# Changing a minibinder against a universal stress protein

The target is a universal stress protein from Myxococcota.

Target sequence: MKKILVGLDASPRSQDVLDTAANLAKKTGGKLVLFRAVGIPLGLPPEAYAMSPDSLENLLEREAKEYLDKMAAGAPEGIIESVLVHAGTPWRSICAAGRELGVDLIVIGSHGYQGLDRLIGTTASKVVNHAECSVLVVRSHALAE

Starting binder sequence: MRSEPNYIFMIYKYDENGDLVLLEEITEEVNEFDDELMDRVEEYAREKYGDKNVLVIMLSEKR

Co-folded model of the target and the binder:
Amino acid sequence: MKKILVGLDASPRSQDVLDTAANLAKKTGGKLVLFRAVGIPLGLPPEAYAMSPDSLENLLEREAKEYLDKMAAGAPEGIIESVLVHAGTPWRSICAAGRELGVDLIVIGSHGYQGLDRLIGTTASKVVNHAECSVLVVRSHALAE
Amino acid sequence: MRSEPNYIFMIYKYDENGDLVLLEEITEEVNEFDDELMDRVEEYAREKYGDKNVLVIMLSEKR
């Protein structure tokens, strides 16, 4: 080992995902690649895309990268190999990144407490069923209750 | 020759130092992982251990 792909979103539960992956990397001598998929928001009119497509895409990717950089800065020194942002469907993008990078393990979260986080749980099922490597799914506990 | 997928669920609790303590390990042999299985294990963990600091981790090994 090895290379571990860590799928993160902006939810508070992503810290548990990162902490789990970081602990595993320390124990195995592995490195982490932090990953986030970004999607063009549903319902955007074509005019918004046509008006400033490069600016919108760059903004979304920059914000995602800034988030990943902040998460990486909190991780133990030396275990983060890189951060990676892709536009696309989350489960397809993380499976593709794992294949391209030749990772040994994908670490992801499941759905959270908010309604939209249910789609993240659906993403986890698809990653588990379609990944070509081992997958570790971290289900967040109920925070702030 | 039973090449059925095994899914290992590990139920942890954070201790006072922030370290994970394994409470229970459950192995399921099913054809395909789905969110309902994960939800059932989380609900089981919540009912049995009742703590807010409970973490469920599932491992799907590929070999």

All structures and binding effects here come from computation, not from measurement.

## Variant 1: R46->I, D51->P, V54->L, I57->Q

The starting binder is the first reference. Its helix residue R46 and loop residue D51 make no steady target contact. On its third strand, V54 grazes target H141 and I57 rests on target L136. Would you expect these changes to destabilise the complex?

Result: No, the complex is likely stabilised, by a large margin, and this variant becomes the reference. I46 and P51 pack against target H141, L54 forms a backbone hydrogen bond with it, and Q57 still meets target L136. Enclosing the histidine and extending the strand pairing may explain the gain, though no single change can be credited.

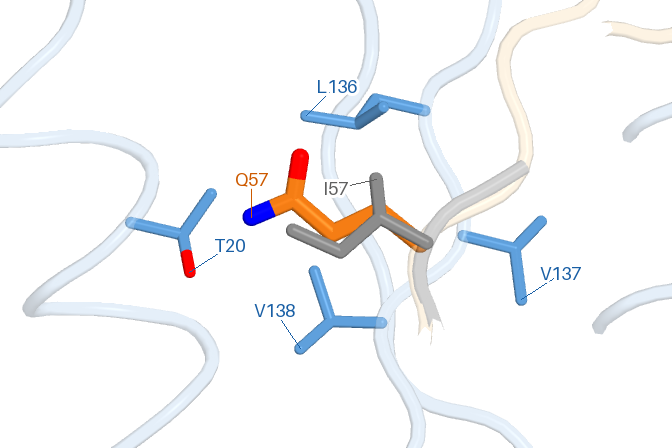
I57->Q is shown with the old side chain in gray, the new one in orange, and target T20, L136, V137 and V138 in blue. These views use one predicted model apiece and draw its polar contacts as dashes; the discussion ignores those that don't recur across predictions.

## Variant 2: M38->F, E42->D

In the binder's helix, M38 touches target V137 and R139, and E42 forms a salt bridge with that arginine. Could you tell me whether this variant loses or gains affinity relative to the reference?

Result: It gains predicted affinity and becomes the reference. F38 keeps both contacts and adds target S110, while D42 keeps the salt bridge and hydrogen-bonds to target H141. The broad ring and shorter acid plausibly fit better, outweighing lost hydrogen bonds from binder Y14 and D35 to target D16 and T122.

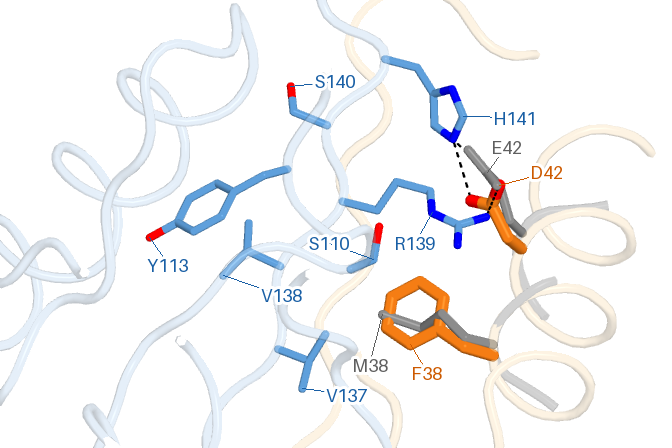
M38->F and E42->D are shown with target S110, V137, R139 and H141.

## Variant 3: D19->K, D34->T

Binder D19, on the second strand, has no steady target contact, and loop residue D34 only brushes target S125. Does binding rise after these changes?

Result: Yes, predicted binding rises, and both changes join the reference. K19 and T34 engage the target no more than their predecessors, so contacts do not explain the gain.

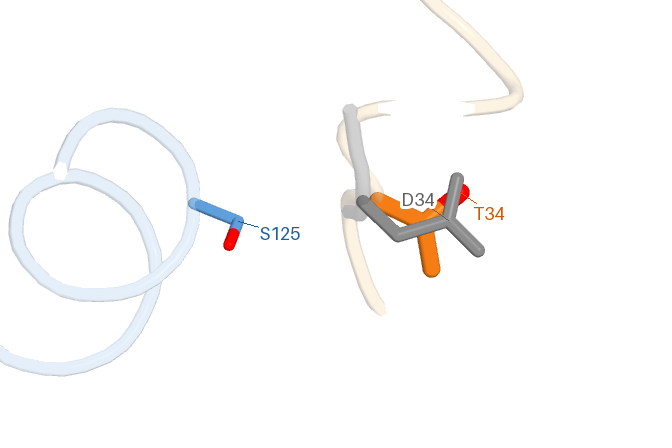
D34->T is shown beside target S125.

## Variant 4: D39->E, D42->H, N53->L, L55->I

The binder's helix acids D39 and D42 pair with target R139, and D42 also bonds to target H141. Loop residue N53 has no steady partner, while strand residue L55 lies against target V138 and S140. Is this variant a gain, a loss or neutral for binding?

Result: A large predicted loss, so the reference stays. The binder cannot be placed reliably, leaving its new contacts unknown. Removing an acid beside the target arginine is one possible cause.

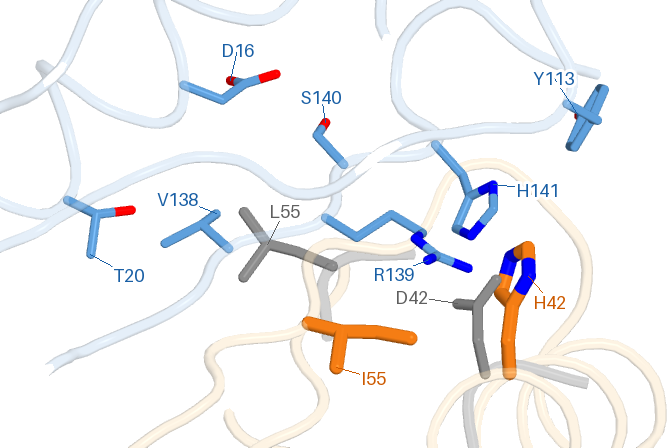
L55->I and D42->H are laid onto the earlier design's pose, near target V138, R139, S140 and H141.

## Variant 5: F38->M, D42->E, P51->D, S60->L

Binder F38 contacts target S110, V137 and R139, D42 holds target R139 and H141, and P51 now only grazes that histidine. S60, on the third strand, pairs with the backbone of target V135. Would you expect these changes to destabilise the complex?

Result: Yes, it is likely much destabilised, and the reference is kept. M38 touches only target R139. E42 and L60 preserve their predecessors' polar bonds, and D51 packs against target H141. Losing the ring's wider packing probably contributes.

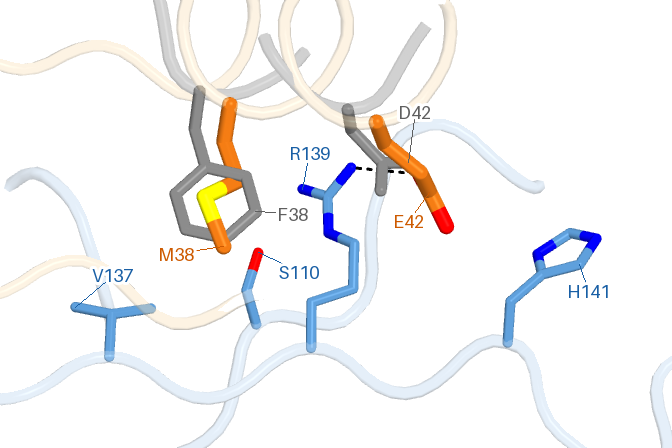
D42->E and F38->M appear with target S110, V137, R139 and H141.

## Variant 6: E32->V, N53->Y, L59->M, K62->L

In the binder's loops, E32 hydrogen-bonds to target N129, N53 has no steady partner, and K62 lies along target E132 and C133 with a backbone bond to S134. Binder strand residue L59 touches target L136. Does this variant lose or gain affinity?

Result: It loses a great deal of predicted affinity and is set aside. V32 scarcely reaches target N129, and L62 retains only target C133. M59 adds target L105, Y53 skims target H141 and A142, and binder S60 gains hydrogen bonds. These additions apparently cannot offset replacing two polar loop residues with hydrophobic ones.

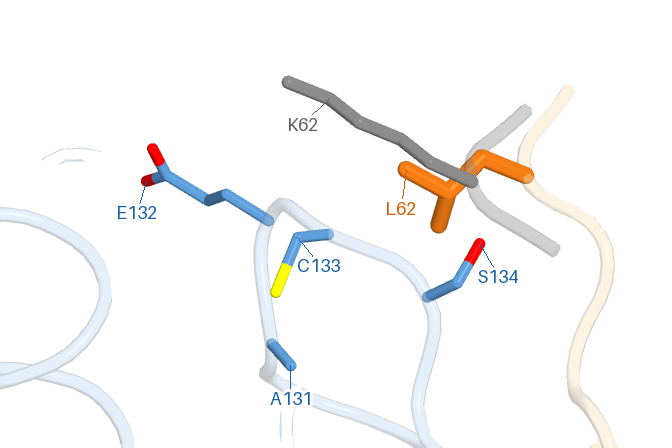
K62->L is shown with target E132, C133 and S134.

## Variant 7: F9->Y, S60->Y

Binder F9, on the first strand, has no steady target contact, while S60 pairs with the backbone of target V135. Does binding rise with tyrosine at both positions?

Result: No, predicted binding falls, and the reference stands. Y9 still has no target partner, and Y60 keeps the backbone bond while adding contact with target V128. The contacts leave the decline unexplained, although crowding at position 60 would also fit variant 5.

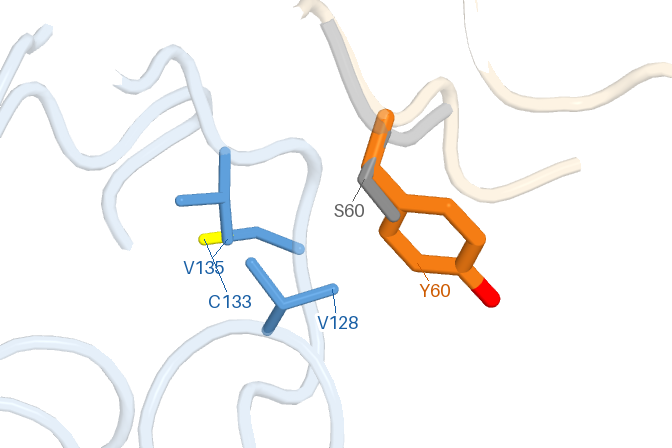
S60->Y appears with target V128, C133 and V135.

## Variant 8: E32->D, F38->L, D42->E, I46->A

Binder E32 bonds to target N129. Along the binder's helix, F38 covers target S110, V137 and R139, D42 links target R139 and H141, and I46 leans on that histidine. Would you label this variant gain, loss or neutral?

Result: Loss, predicted to be large, so nothing is carried forward. D32 touches target N129 without the hydrogen bond, L38 retains only target R139, and A46 hardly reaches target H141. E42 keeps the earlier interactions, but binder Q57 leaves target L136. The three smaller side chains probably leave the interface underfilled.

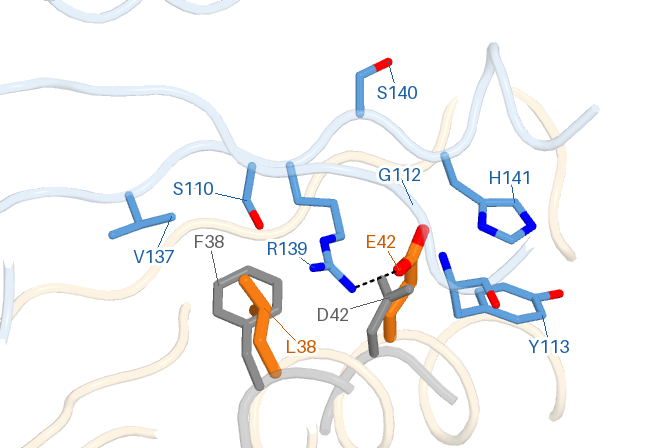
D42->E and F38->L are shown with target S110, V137, R139 and H141.

## Variant 9: F33->M, D39->E

Binder loop residue F33 sits on target S125 and V128 and makes a backbone hydrogen bond to target N129. Binder D39 pairs with target R139. Would you expect these changes to destabilise the complex?

Result: Yes, the complex is likely destabilised, and the reference remains. M33 loses target S125 but keeps the other contacts, and E39 retains the salt bridge. Binder D35 also loses its bond to that serine's backbone. A flexible methionine may cover this target helix less well than a flat ring.

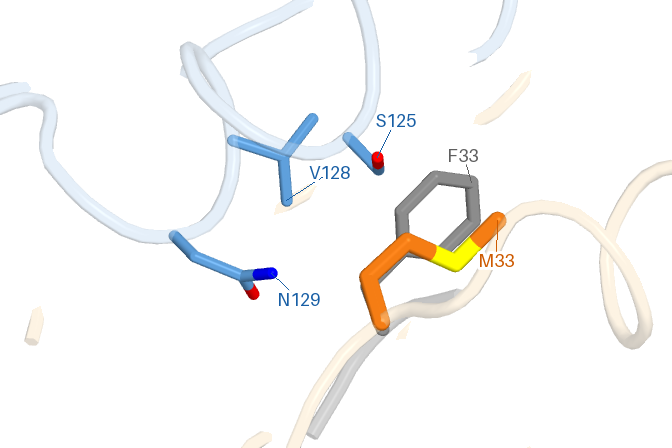
F33->M is shown beside target S125, V128 and N129.

## Variant 10: E32->Q, D39->S, I46->N, V56->I

Binder E32 bonds to target N129, D39 pairs with target R139, and I46 rests on target H141. V56, on the third strand, bonds backbone to backbone with the arginine. Could you say whether this variant loses or gains affinity?

Result: It loses predicted affinity and is not kept. Q32 touches target N129 without a hydrogen bond, S39 has no steady contact, and N46 only grazes target H141. I56 preserves the strand pairing, so the lost side-chain interactions are the likelier cause.

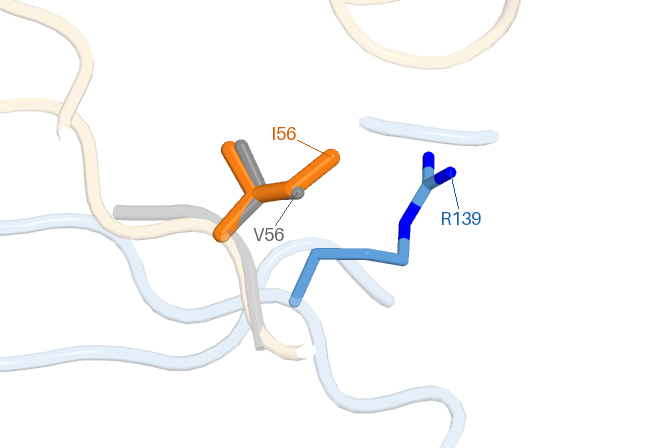
V56->I appears beside target R139.

## Variant 11: Y7->R, D35->E, P51->A, E61->A

Binder helix residue D35 hydrogen-bonds to the backbone of target S125. The others make only glancing contact: first-strand Y7 with target V128 and N129, and loop residues P51 and E61 with target H141 and S134, respectively. Does binding rise after these changes?

Result: No, it is predicted to fall, leaving the reference in place. E35 rests on target G121 without the hydrogen bond, while R7, A51 and A61 stay peripheral. Binder E32 loses its bond to target N129, and I46 its packing on target H141. The longer acid may fit poorly, but its effect is not isolated.

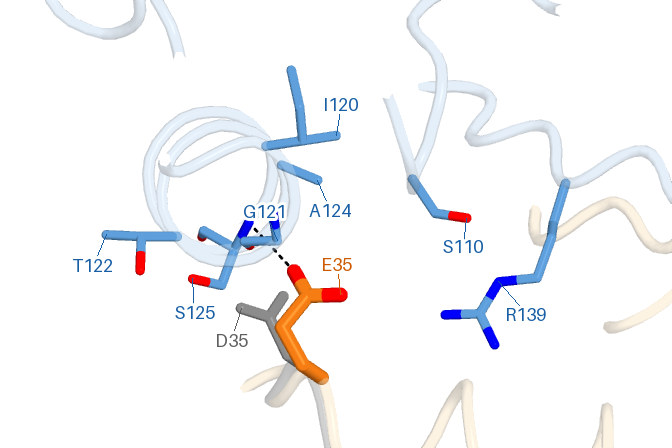
D35->E is shown with target G121, T122, A124 and S125.

## Variant 12: F33->L, F38->Y, D39->E, M58->F

Binder F33 covers target S125 and V128, F38 meets target S110, V137 and R139, and D39 pairs with that arginine. M58, on the third strand, packs against target V128 and V137. Is this variant a gain, a loss or neutral?

Result: A large predicted loss, and the reference holds. L33 loses target S125, Y38 trades target S110 for I120, and E39 loses the salt bridge. Binder E32 and D35 lose hydrogen bonds too. F58 keeps the methionine's contacts, but added bulk at positions 38 and 58 may displace neighbouring residues.

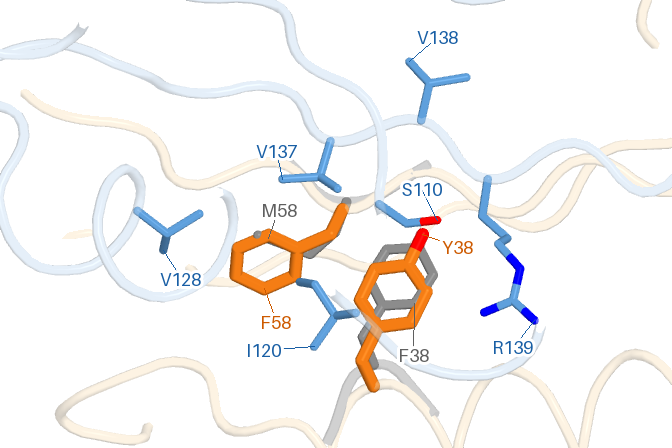
M58->F and F38->Y appear with target S110, I120, V128, V137 and R139.

## Variant 13: F38->E, D39->S, Q57->L, K62->E

Binder F38 packs against target S110, V137 and R139, and D39 pairs with the arginine. Binder Q57 touches target L136, and K62 lies along target E132 and C133. Would you expect these changes to destabilise the complex?

Result: Yes, it is likely destabilised, so the changes are dropped. E38 hydrogen-bonds to target S110 and takes over the salt bridge that S39 cannot make, but loses target V137. L57 shifts to target T20 and V138. E62 loses target E132, possibly through repulsion between the acids.

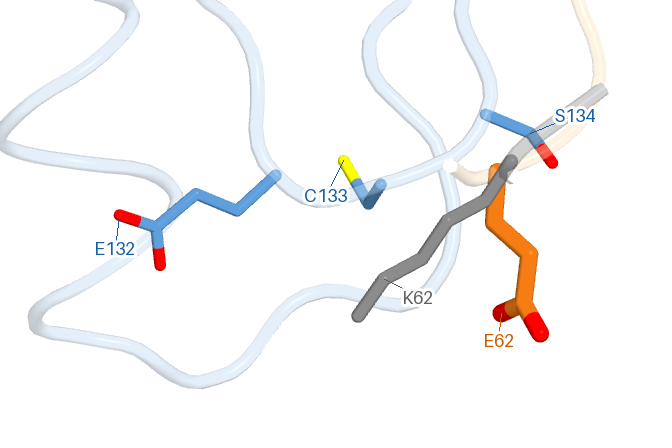
K62->E is shown with target E132, C133 and S134.

## Variant 14: L59->H, K62->E

Binder L59 makes a hydrophobic contact with target L136, and K62 meets target E132, C133 and S134. Does this variant lose or gain affinity relative to the reference?

Result: It loses predicted affinity by a wide margin and is discarded. No reliable bound arrangement emerges. A polar histidine may suit the target leucine poorly, and an acid beside target E132 could add to the cost.

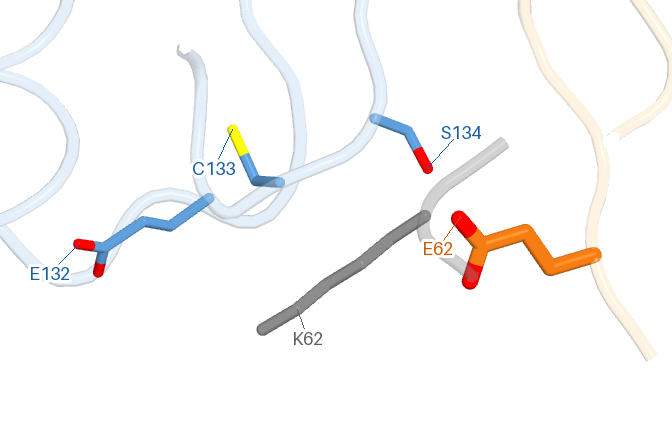
K62->E is laid onto the earlier design's pose beside target E132, C133 and S134.

## Variant 15: D42->E, Q57->I

Binder D42 engages target R139 and H141, while Q57 rests on target L136. Does binding rise when both return to their starting residues?

Result: No, predicted binding falls, and the reference is retained. I57 still touches target L136. E42 keeps the salt bridge and hydrogen bond but no longer packs against target H141, which binder P51 now does. Aspartate may fit more neatly, consistent with variants 2, 5 and 8, though position 42 never changes alone.

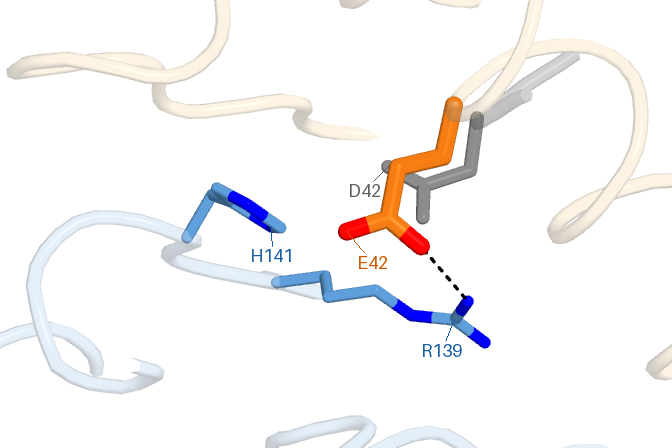
D42->E appears with target R139 and H141.

## Variant 16: E32->R, D35->T, D42->S, M58->L

Binder E32 bonds to target N129, D35 to target S125, and D42 to target R139 and H141. Binder M58 lies against target V128 and V137. Would you label this variant gain, loss or neutral?

Result: Loss, predicted to be large, with no change of reference. The modelled placement is too uncertain to assign contacts. Removing three acids that make polar bonds probably hurts, and branched leucine may fit differently from methionine.

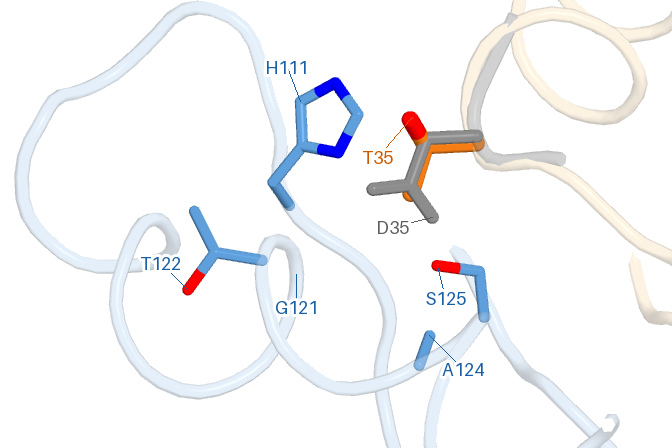
D35->T is laid onto the earlier design's pose near target G121, T122 and S125.

## Variant 17: E32->Q, V56->T

Binder E32 hydrogen-bonds to target N129, and V56 pairs with the backbone of target R139. Does binding rise after these changes?

Result: No, it is predicted to fall, and the reference stays. Q32 keeps its packing but loses the hydrogen bond, while T56 preserves the pairing. Binder D35 switches from target S125 to T122, binder L55 trades target S140 for target D16, and binder I46 loses its packing on target H141. Altered polarity may shift the binder even when side-chain shapes hardly change.

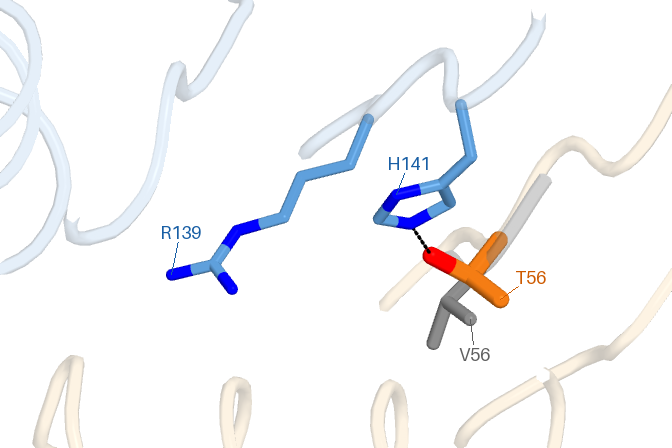
V56->T is shown with target R139 and H141.

## What this target wants from a binder

The best design is variant 3, predicted to bind far better than the start. It carries D19->K, D34->T, M38->F, E42->D, R46->I, D51->P, V54->L and I57->Q.

Final binder sequence: MRSEPNYIFMIYKYDENGKLVLLEEITEEVNEFTDELFDRVDEYAIEKYGPKNLLVQMLSEKR

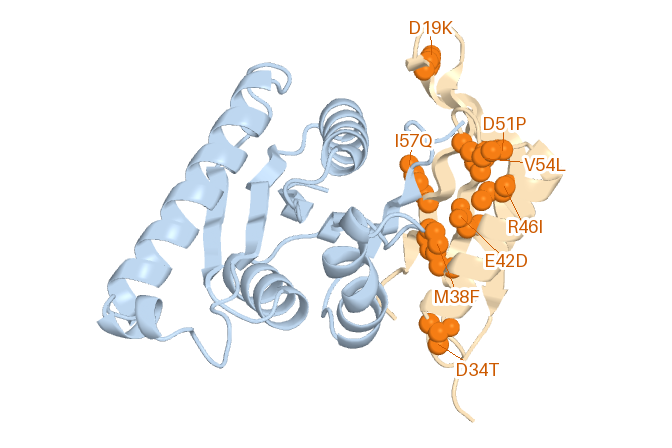
The final complex shows the target in pale blue, the binder in pale orange, and side chains that differ from the start as orange spheres.

The predictions favor a binder strand paired with the target's strand, with backbone bonds from binder L54, V56, M58 and S60 to target H141, R139, V137 and V135. Hydrophobic side chains at binder positions 55, 58 and 59 cover the target's valines and L136.

Because changes always come in groups, individual preferences remain inferences. In the binder's helix, the predictions favor phenylalanine at 38, short acids at 39 and 42 facing target R139, aspartate at 35 near target S125, and hydrophobic I46 against target H141. In its loops, they favor glutamate at 32 to reach target N129, an aromatic ring at 33 over target S125 and V128, and lysine at 62 beside target E132.

They count against removing or resizing those acids, replacing the phenylalanines at 33 and 38, enlarging S60, and making position 62 acidic or hydrophobic. Several variants keep the strand pairing and still lose predicted affinity, so the side chains around it appear to need a close fit as well.